# Reading the interface between HypA and a minibinder

A lone phenylalanine near the N terminus stands out among the helices and strands of this site on hydrogenase maturation factor HypA, from Haloarculaceae. The binder is a 70-residue miniprotein. All structures and binding effects described here come from computation, and none has been measured.

Target sequence: MHEFSIAAQILDTAREHAEEEGASYVTRLEIEVGEASHVNPRQLETCMDAAKTDTIAAQATVEIETAAPYAECACGWRGEPAVAENALVYAPDLTCPSCGERIDLAGGDSCRLMSLTVSDEVSDTEESADERESGETA

Starting binder: PHPPPRRVPVPPEFDPDRITAEQLMRAFPRPVRAMTEAELREFYRLAENQDFDGLFRLFLRVIRRMRAAQ

Computed backbone of the complex, before any changes:
């Protein structure tokens, strides 16, 4: 089950980075799940909840966002790649529809830990930690 | 003073289709500690072979056993 393996990798990565920061607590984990990654976000969240219980992230809020597949071309084209018309396997067409050159996915094909939020305060508990900082809209 | 939360950006440097035994042990320390000697041998063999289905079933078995003991 890929969600189990991915949860383990995310938490290992989070632990390493929190330790490098010398942090006492992890309060938030921001995870991106690419729609082309074949990862189920709900199953991933369940695996994360189970795995985090014995870590410095035990009380962290797990936030999972999905991302559509996205590609960029040197010619300036940007967008969601097409699916190959006659593919025997499920695969995106990595040819730029504007210029015909090879393109690479820039996102939406993987699952990763985007960031973690750490706190050095012992008073940062999950019980009231669902407070969101006011996001500035630019 | 207001101690702000610190956001730490993380570069993505893992393959979602690959995992090592060390990554699993760090992520799931309690289930690994609850494994029997035979289960630990199976764990290392499954990780060496990259048998994701085997690893998943082994960890579910151990976790379900741990929860039943609570």
């Amino acid at each position: 089950m890929h969600e189990f393996s991915i949860a383990a990798q995310i938490l290992d990565t989070a632990r390493e980075h929190a330790e490098e920061e010398g942090a006492s607590y992890v309060t938030r984990l921001e995870i991106e799940v690419g729609e082309a990654s074949h990862v189920n976000p709900r199953q991933l969240e369940t695996c994360m909840d189970a795995a985090k219980t014995d870590t410095i992230a035990a009380q962290a809020t797990v936030e999972i966002e999905t991302a559509a597949p996205y590609a960029e071309c040197a010619c300036g084209w940007r967008g969601e790649p097409a699916v190959a018309e006659n593919a025997l396997v499920y695969a995106p067409d990595l040819t730029c529809p504007s210029c015909g050159e090879r393109i690479d996915l820039a996102g939406g094909d993987s699952c990763r830990l985007m960031s973690l939020t750490v706190s050095d305060e012992v008073s940062d508990t999950e019980e009231s930690a669902d407070e969101r900082e006011s996001g500035e809209t630019a | 003073p207001h101690p702000p939360p610190r956001r730490v950006p993380v570069p993505p440097e893992f393959d979602p289709d690959r995992i090592t035994a060390e990554q699993l042990m760090r992520a799931f320390p309690r289930p690994v500690r609850a494994m029997t000697e035979a289960e630990l041998r199976e764990f290392y063999r499954l990780a060496e072979n990259q048998d994701f289905d085997g690893l998943f079933r082994l960890f579910l078995r151990v976790i379900r056993r741990m929860r039943a003991a609570q």

Each variant changes the binder and is compared with the working design, the best one so far.

## 1. F14Y

Q: Is the F14Y variant expected to keep, gain or lose binding?

A: It is likely to keep about the same binding. Tyrosine adds a hydroxyl to a ring in the binder's second strand. Neither version can be placed reliably on the target, so contacts offer no explanation. The starting binder remains the working design.

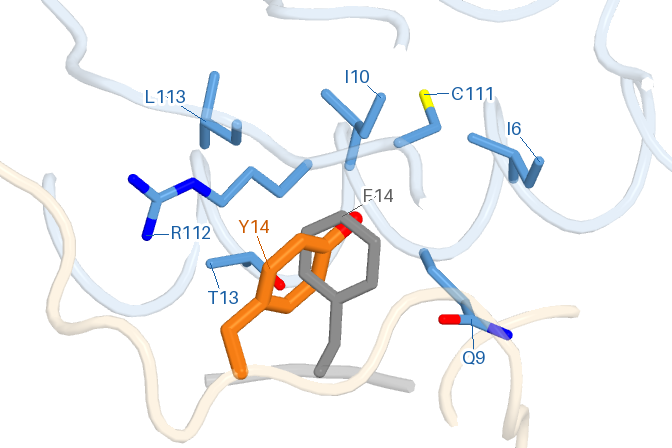
F14Y near target I6, Q9, I10, T13, C111, R112 and L113, with the old binder overlaid on the new pose, the old side chain gray, the new orange and target residues blue. The close-ups each come from a single predicted structure, whose polar contacts are dashed; the discussion ignores those that don't recur across predictions.

## 2. R30K

Q: Is the R30K variant a weaker or stronger partner for the target?

A: Neither, by prediction. Lysine preserves the positive charge at this spot in the binder's second helix, and how the binder docks remains uncertain. The change is not kept.

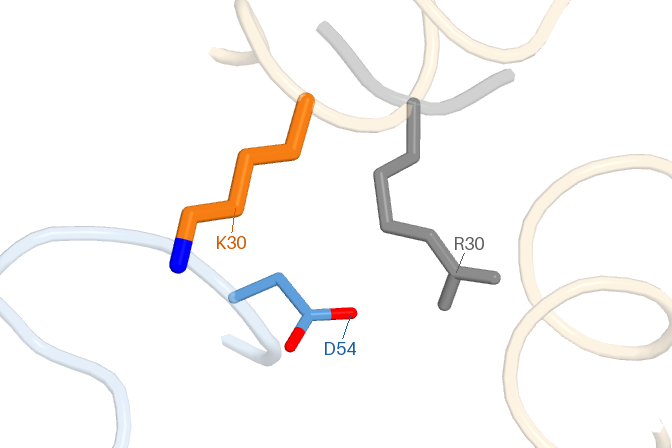
R30K beside target D54.

## 3. P16D

Q: Is P16D worth making?

A: Not for binding, as little difference is expected. A rigid loop proline becomes an acidic aspartate that grazes target Q9, probably too lightly to matter. The working design is unchanged.

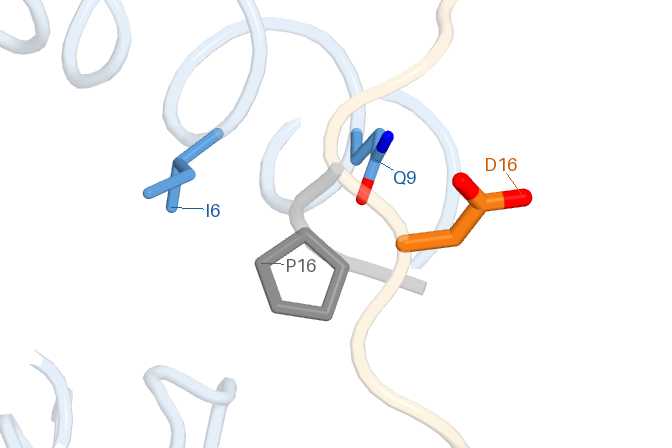
P16D with target I6 and Q9.

## 4. P9R+P31Q

Q: How does P9R+P31Q compare with the working design in affinity?

A: It is predicted to outperform it. The binder now has a defined placement: R9, in its first strand, brushes target M114 and S115, while Q31, in its second helix, hydrogen-bonds to the backbone of target T53. Removing prolines may let both segments take more regular shapes, but neither change can be credited alone. Both carry forward.

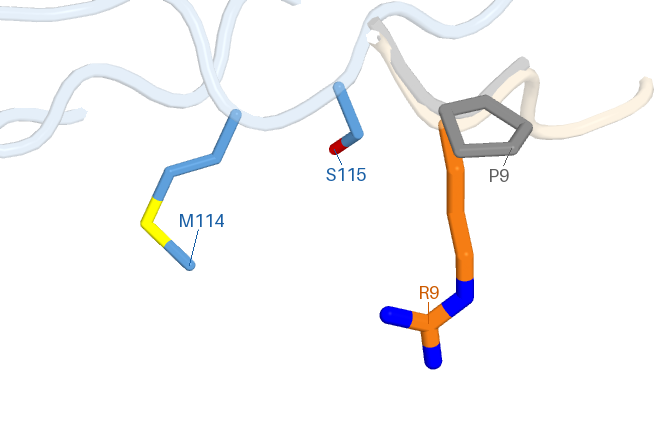
P9R with target M114 and S115.

## 5. I63R

Q: Does I63R weaken or strengthen binding?

A: Neither; predicted binding holds steady. In the binder's fourth helix, I63 only skims target A50. Arginine packs against target A50 and T53, hydrogen-bonding to T53 and the A50 backbone. However, binder F52 loses its backbone bond to target M1, which may cancel the benefit. The change is set aside.

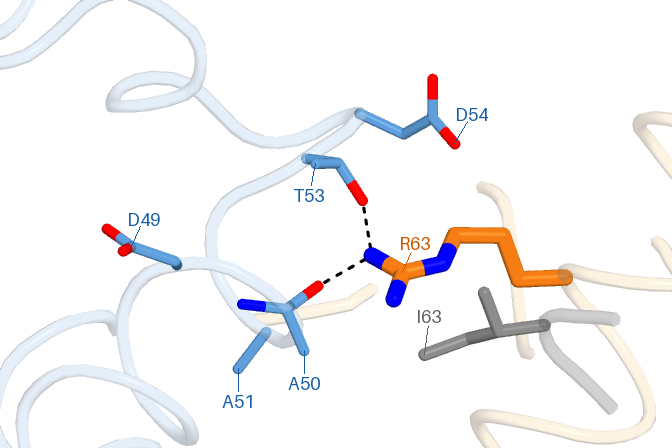
I63R among target D49, A50, A51, T53 and D54.

## 6. P11M

Q: Should P11M be expected to keep, gain or lose binding?

A: A gain is predicted. P11, in the binder's second strand, makes glancing contact with target H17 and R112. Methionine rests against target M114, and binder M11 and P12 both form backbone hydrogen bonds with target L113. Binder P3 and V10 gain packing with target D120 and L116 respectively, although backbone bonds from binder V10 to target R112 and binder F52 to target M1 disappear.

Proline lacks a backbone NH and restricts the chain, so replacing it plausibly improves strand pairing. P11M joins the working design.

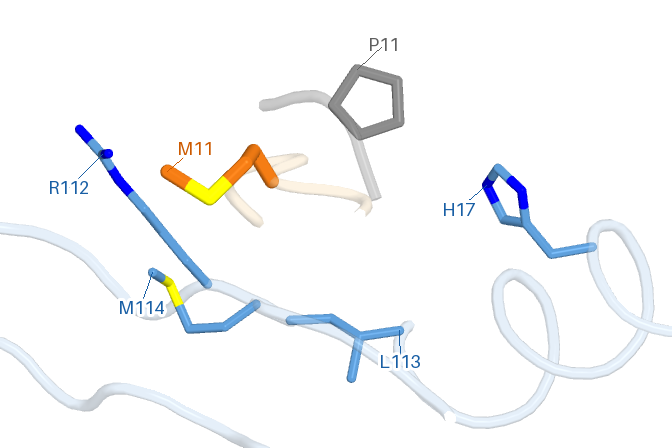
P11M with target H17, R112, L113 and M114.

## 7. R7K+L55V

Q: Does R7K+L55V make a weaker or stronger partner?

A: A far weaker one, by prediction. In the binder's first strand, lysine retains the salt bridge to target E30 but loses arginine's hydrogen bond to target S115. In the fourth helix, the shorter valine still meets target F4, while elsewhere binder A27 parts from target L11. Valine suits helices less well than leucine and may loosen the packing, but this variant cannot separate the two changes. Neither is kept.

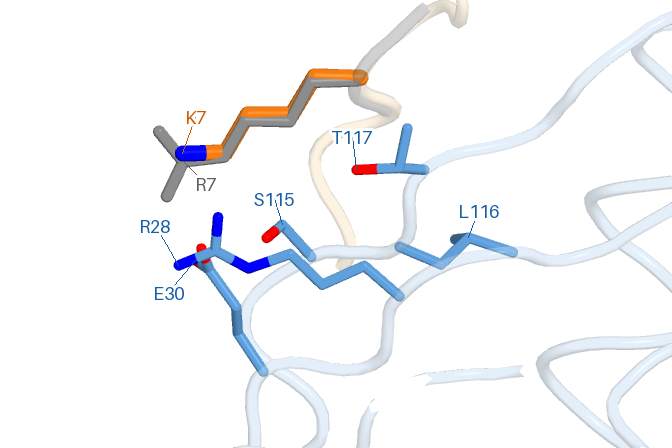
R7K with target R28, E30, S115, L116 and T117.

## 8. I63R

Q: With P11M now in place, is I63R worthwhile?

A: Not for binding, which is expected to stay about level. Arginine again replaces a faint touch on target A50 with a hydrogen bond to its backbone. This time binder F28 loses contact with target T55, and binder F56 with target C47. The new bond again seems offset by losses elsewhere, and I63 stays.

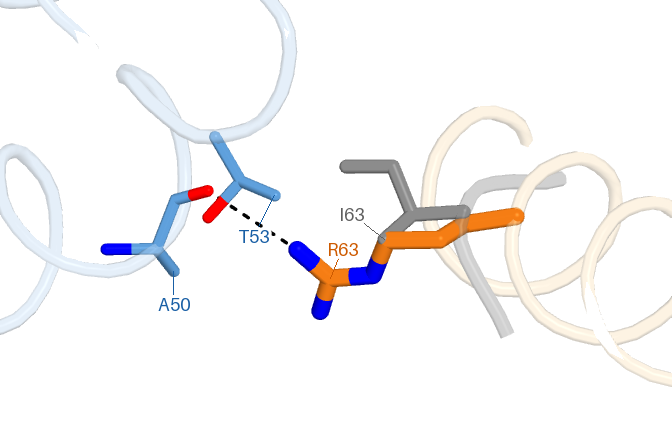
I63R beside target A50 and T53.

## 9. V10P

Q: How does the affinity of V10P compare with that of the working design?

A: The two match closely in the prediction. V10, between the binder's strands, contacts target H17 and L113 through L116, with a backbone bond to M114. Proline makes no lasting contact, and binder M11 and P12 lose their backbone bonds to target L113. The contacts do not explain why such losses cost so little. V10 is retained.

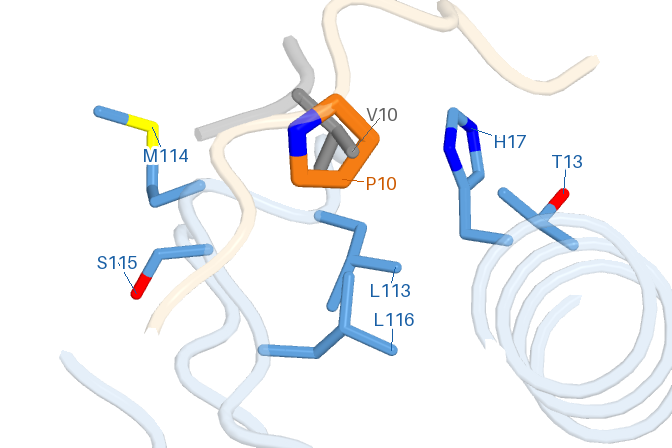
V10P with target T13, H17 and L113 through L116.

## 10. L55Q

Q: Does L55Q strengthen or weaken binding?

A: It weakens predicted binding. Glutamine in the binder's fourth helix still lies against target F4, while binder V10 loses its packing with target M114. A polar amide is probably a poorer partner for the ring than leucine. Together with the variant containing valine, this suggests that both shape and nonpolar character matter here. L55 stays.

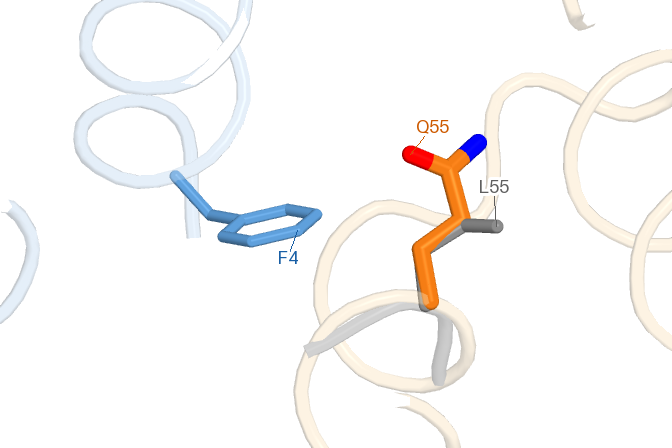
L55Q beside target F4.

## 11. R18H+L24K

Q: Is R18H+L24K expected to keep, gain or lose binding?

A: It is expected to lose a great deal. Binder loop residue R18 has a backbone hydrogen bond to target Q9, and L24, in the first helix, sits against target F4. After the changes, the binder has no reliable placement. Putting a charge against that ring is a plausible cause, though the histidine may contribute. Both are discarded.

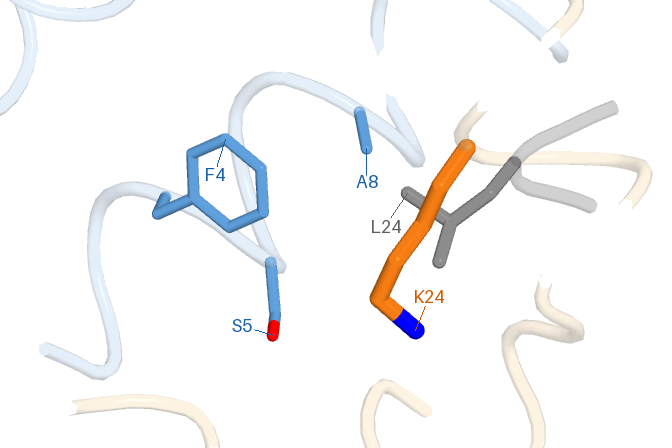
L24K with target F4, S5 and A8.

## 12. F28Q

Q: Is the F28Q variant a stronger or weaker partner?

A: Weaker, the prediction says. From a binder loop, F28 spans target F4, A8, L11, A51 and T55. Glutamine reaches only A51, packing there and bonding to its backbone. That hydrogen bond apparently cannot replace a broad ring in a mostly nonpolar hollow. F28 remains.

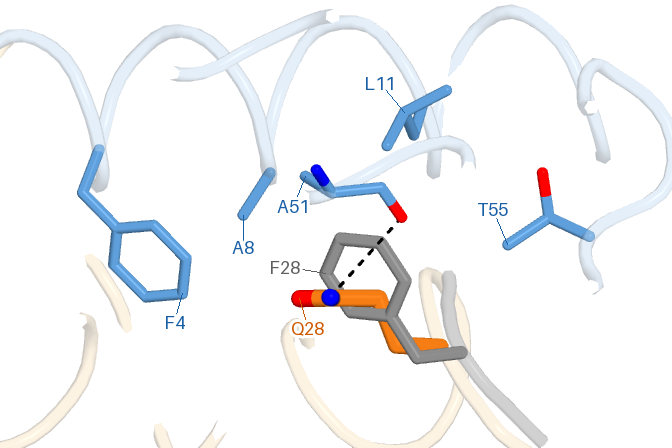
F28Q among target F4, A8, L11, A51 and T55.

## 13. R7K

Q: Is R7K worth making on its own?

A: Not for binding; no real shift is predicted. Lysine keeps the salt bridge to target E30, the packing with target S115 and the nearness to positive target R28. The hydrogen bond to S115 goes, as does binder P3's contact with target D120, apparently at little cost. This points to L55V, alone or in combination, as the source of the large drop in variant 7. The working design keeps R7.

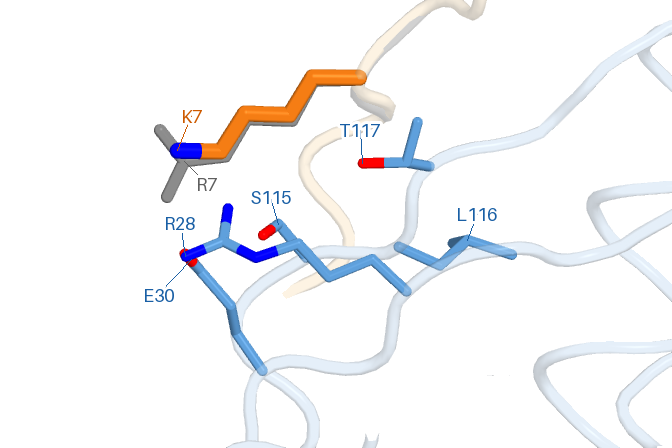
R7K near target R28, E30, S115, L116 and T117.

## 14. R18V+R30Y

Q: Where does R18V+R30Y stand against the working design in affinity?

A: It is predicted to be a close match. Binder V18 keeps the loop's backbone bond to target Q9 and adds one to target S5. In the second helix, tyrosine gives up arginine's salt bridge to target D54 and hardly reaches it. Neither arginine seems essential, although opposing effects could cancel. Tolerance at binder position 18 also makes L24K the likelier cause in variant 11. Neither change is adopted.

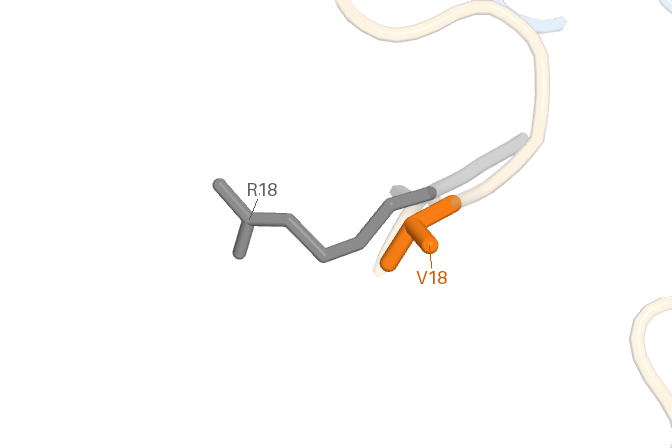
R18V, with no target residue near enough to draw.

## 15. P12A

Q: Does P12A weaken or strengthen binding to the target?

A: It strengthens modelled binding. In the binder's second strand, alanine keeps the backbone bond to target L113 but loses proline's packing there. Neighboring binder M11 gains a backbone bond to target M114. Better strand pairing may outweigh the losses, which include binder V10's packing with target M114 and binder E13's salt bridge to target R112. P12A carries forward.

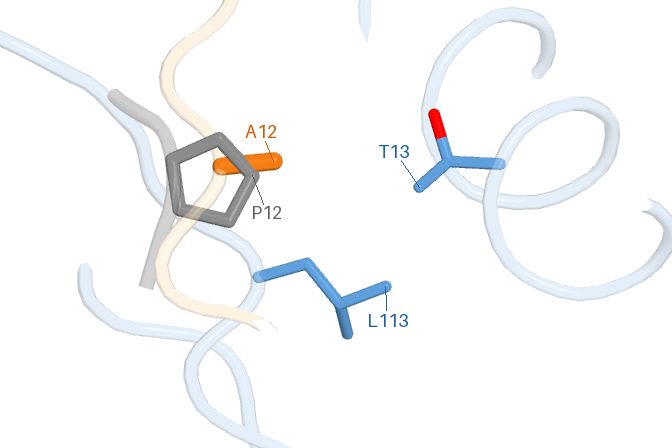
P12A with target T13 and L113.

## 16. I19L

Q: Is I19L likely to keep, gain or lose binding?

A: It is predicted to gain. This binder loop residue shifts its packing from target A8 and Q9 to S5 and A8. Binder E13 recovers its salt bridge to target R112, while binder R18 loses its backbone bond to target Q9. Leucine branches farther from the backbone and may fit the target helix more comfortably. I19L is kept.

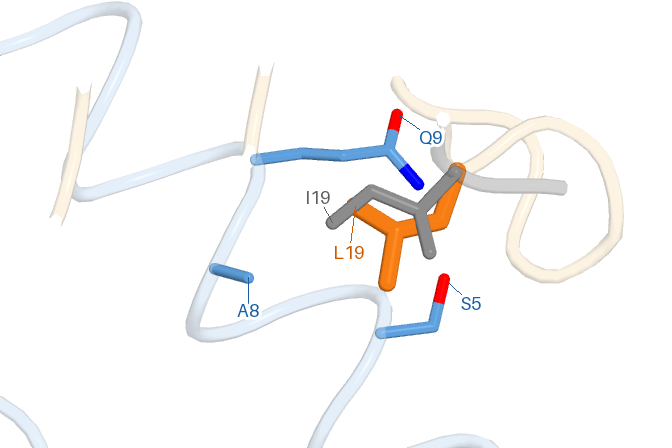
I19L with target S5, A8 and Q9.

## The resulting design and what HypA favors

The best design overall carries P9R+P11M+P12A+I19L+P31Q and is predicted to bind far better than the start.

Final binder: PHPPPRRVRVMAEFDPDRLTAEQLMRAFPRQVRAMTEAELREFYRLAENQDFDGLFRLFLRVIRRMRAAQ

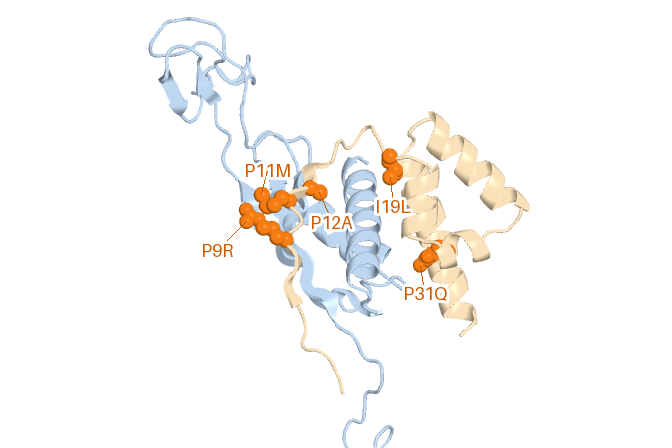
The whole final complex, with the target pale blue, the binder pale orange and side chains that differ from the start as orange spheres.

The predictions favor a binder that pairs its backbone along target C111 to V118, here through binder R6, V8, V10, M11, A12 and F14. Methionine at 11 and alanine at 12 both do better than proline, although proline is tolerated at 10. Arginine at 9 and glutamine at 31 are supported only as a pair. Either arginine or lysine at binder position 7 serves opposite target E30.

They also favor nonpolar cover over the target helix bearing F4 and A8: an aromatic ring at binder position 28, leucine at 19 and 55, and probably leucine at 24. Binder F56 and F59 also contact target F4, though neither is varied. Glutamine at 28 or 55 is best avoided, as, on less direct evidence, are lysine at 24 and valine at 55. Extra hydrogen bonding from arginine at binder position 63 brings no predicted benefit.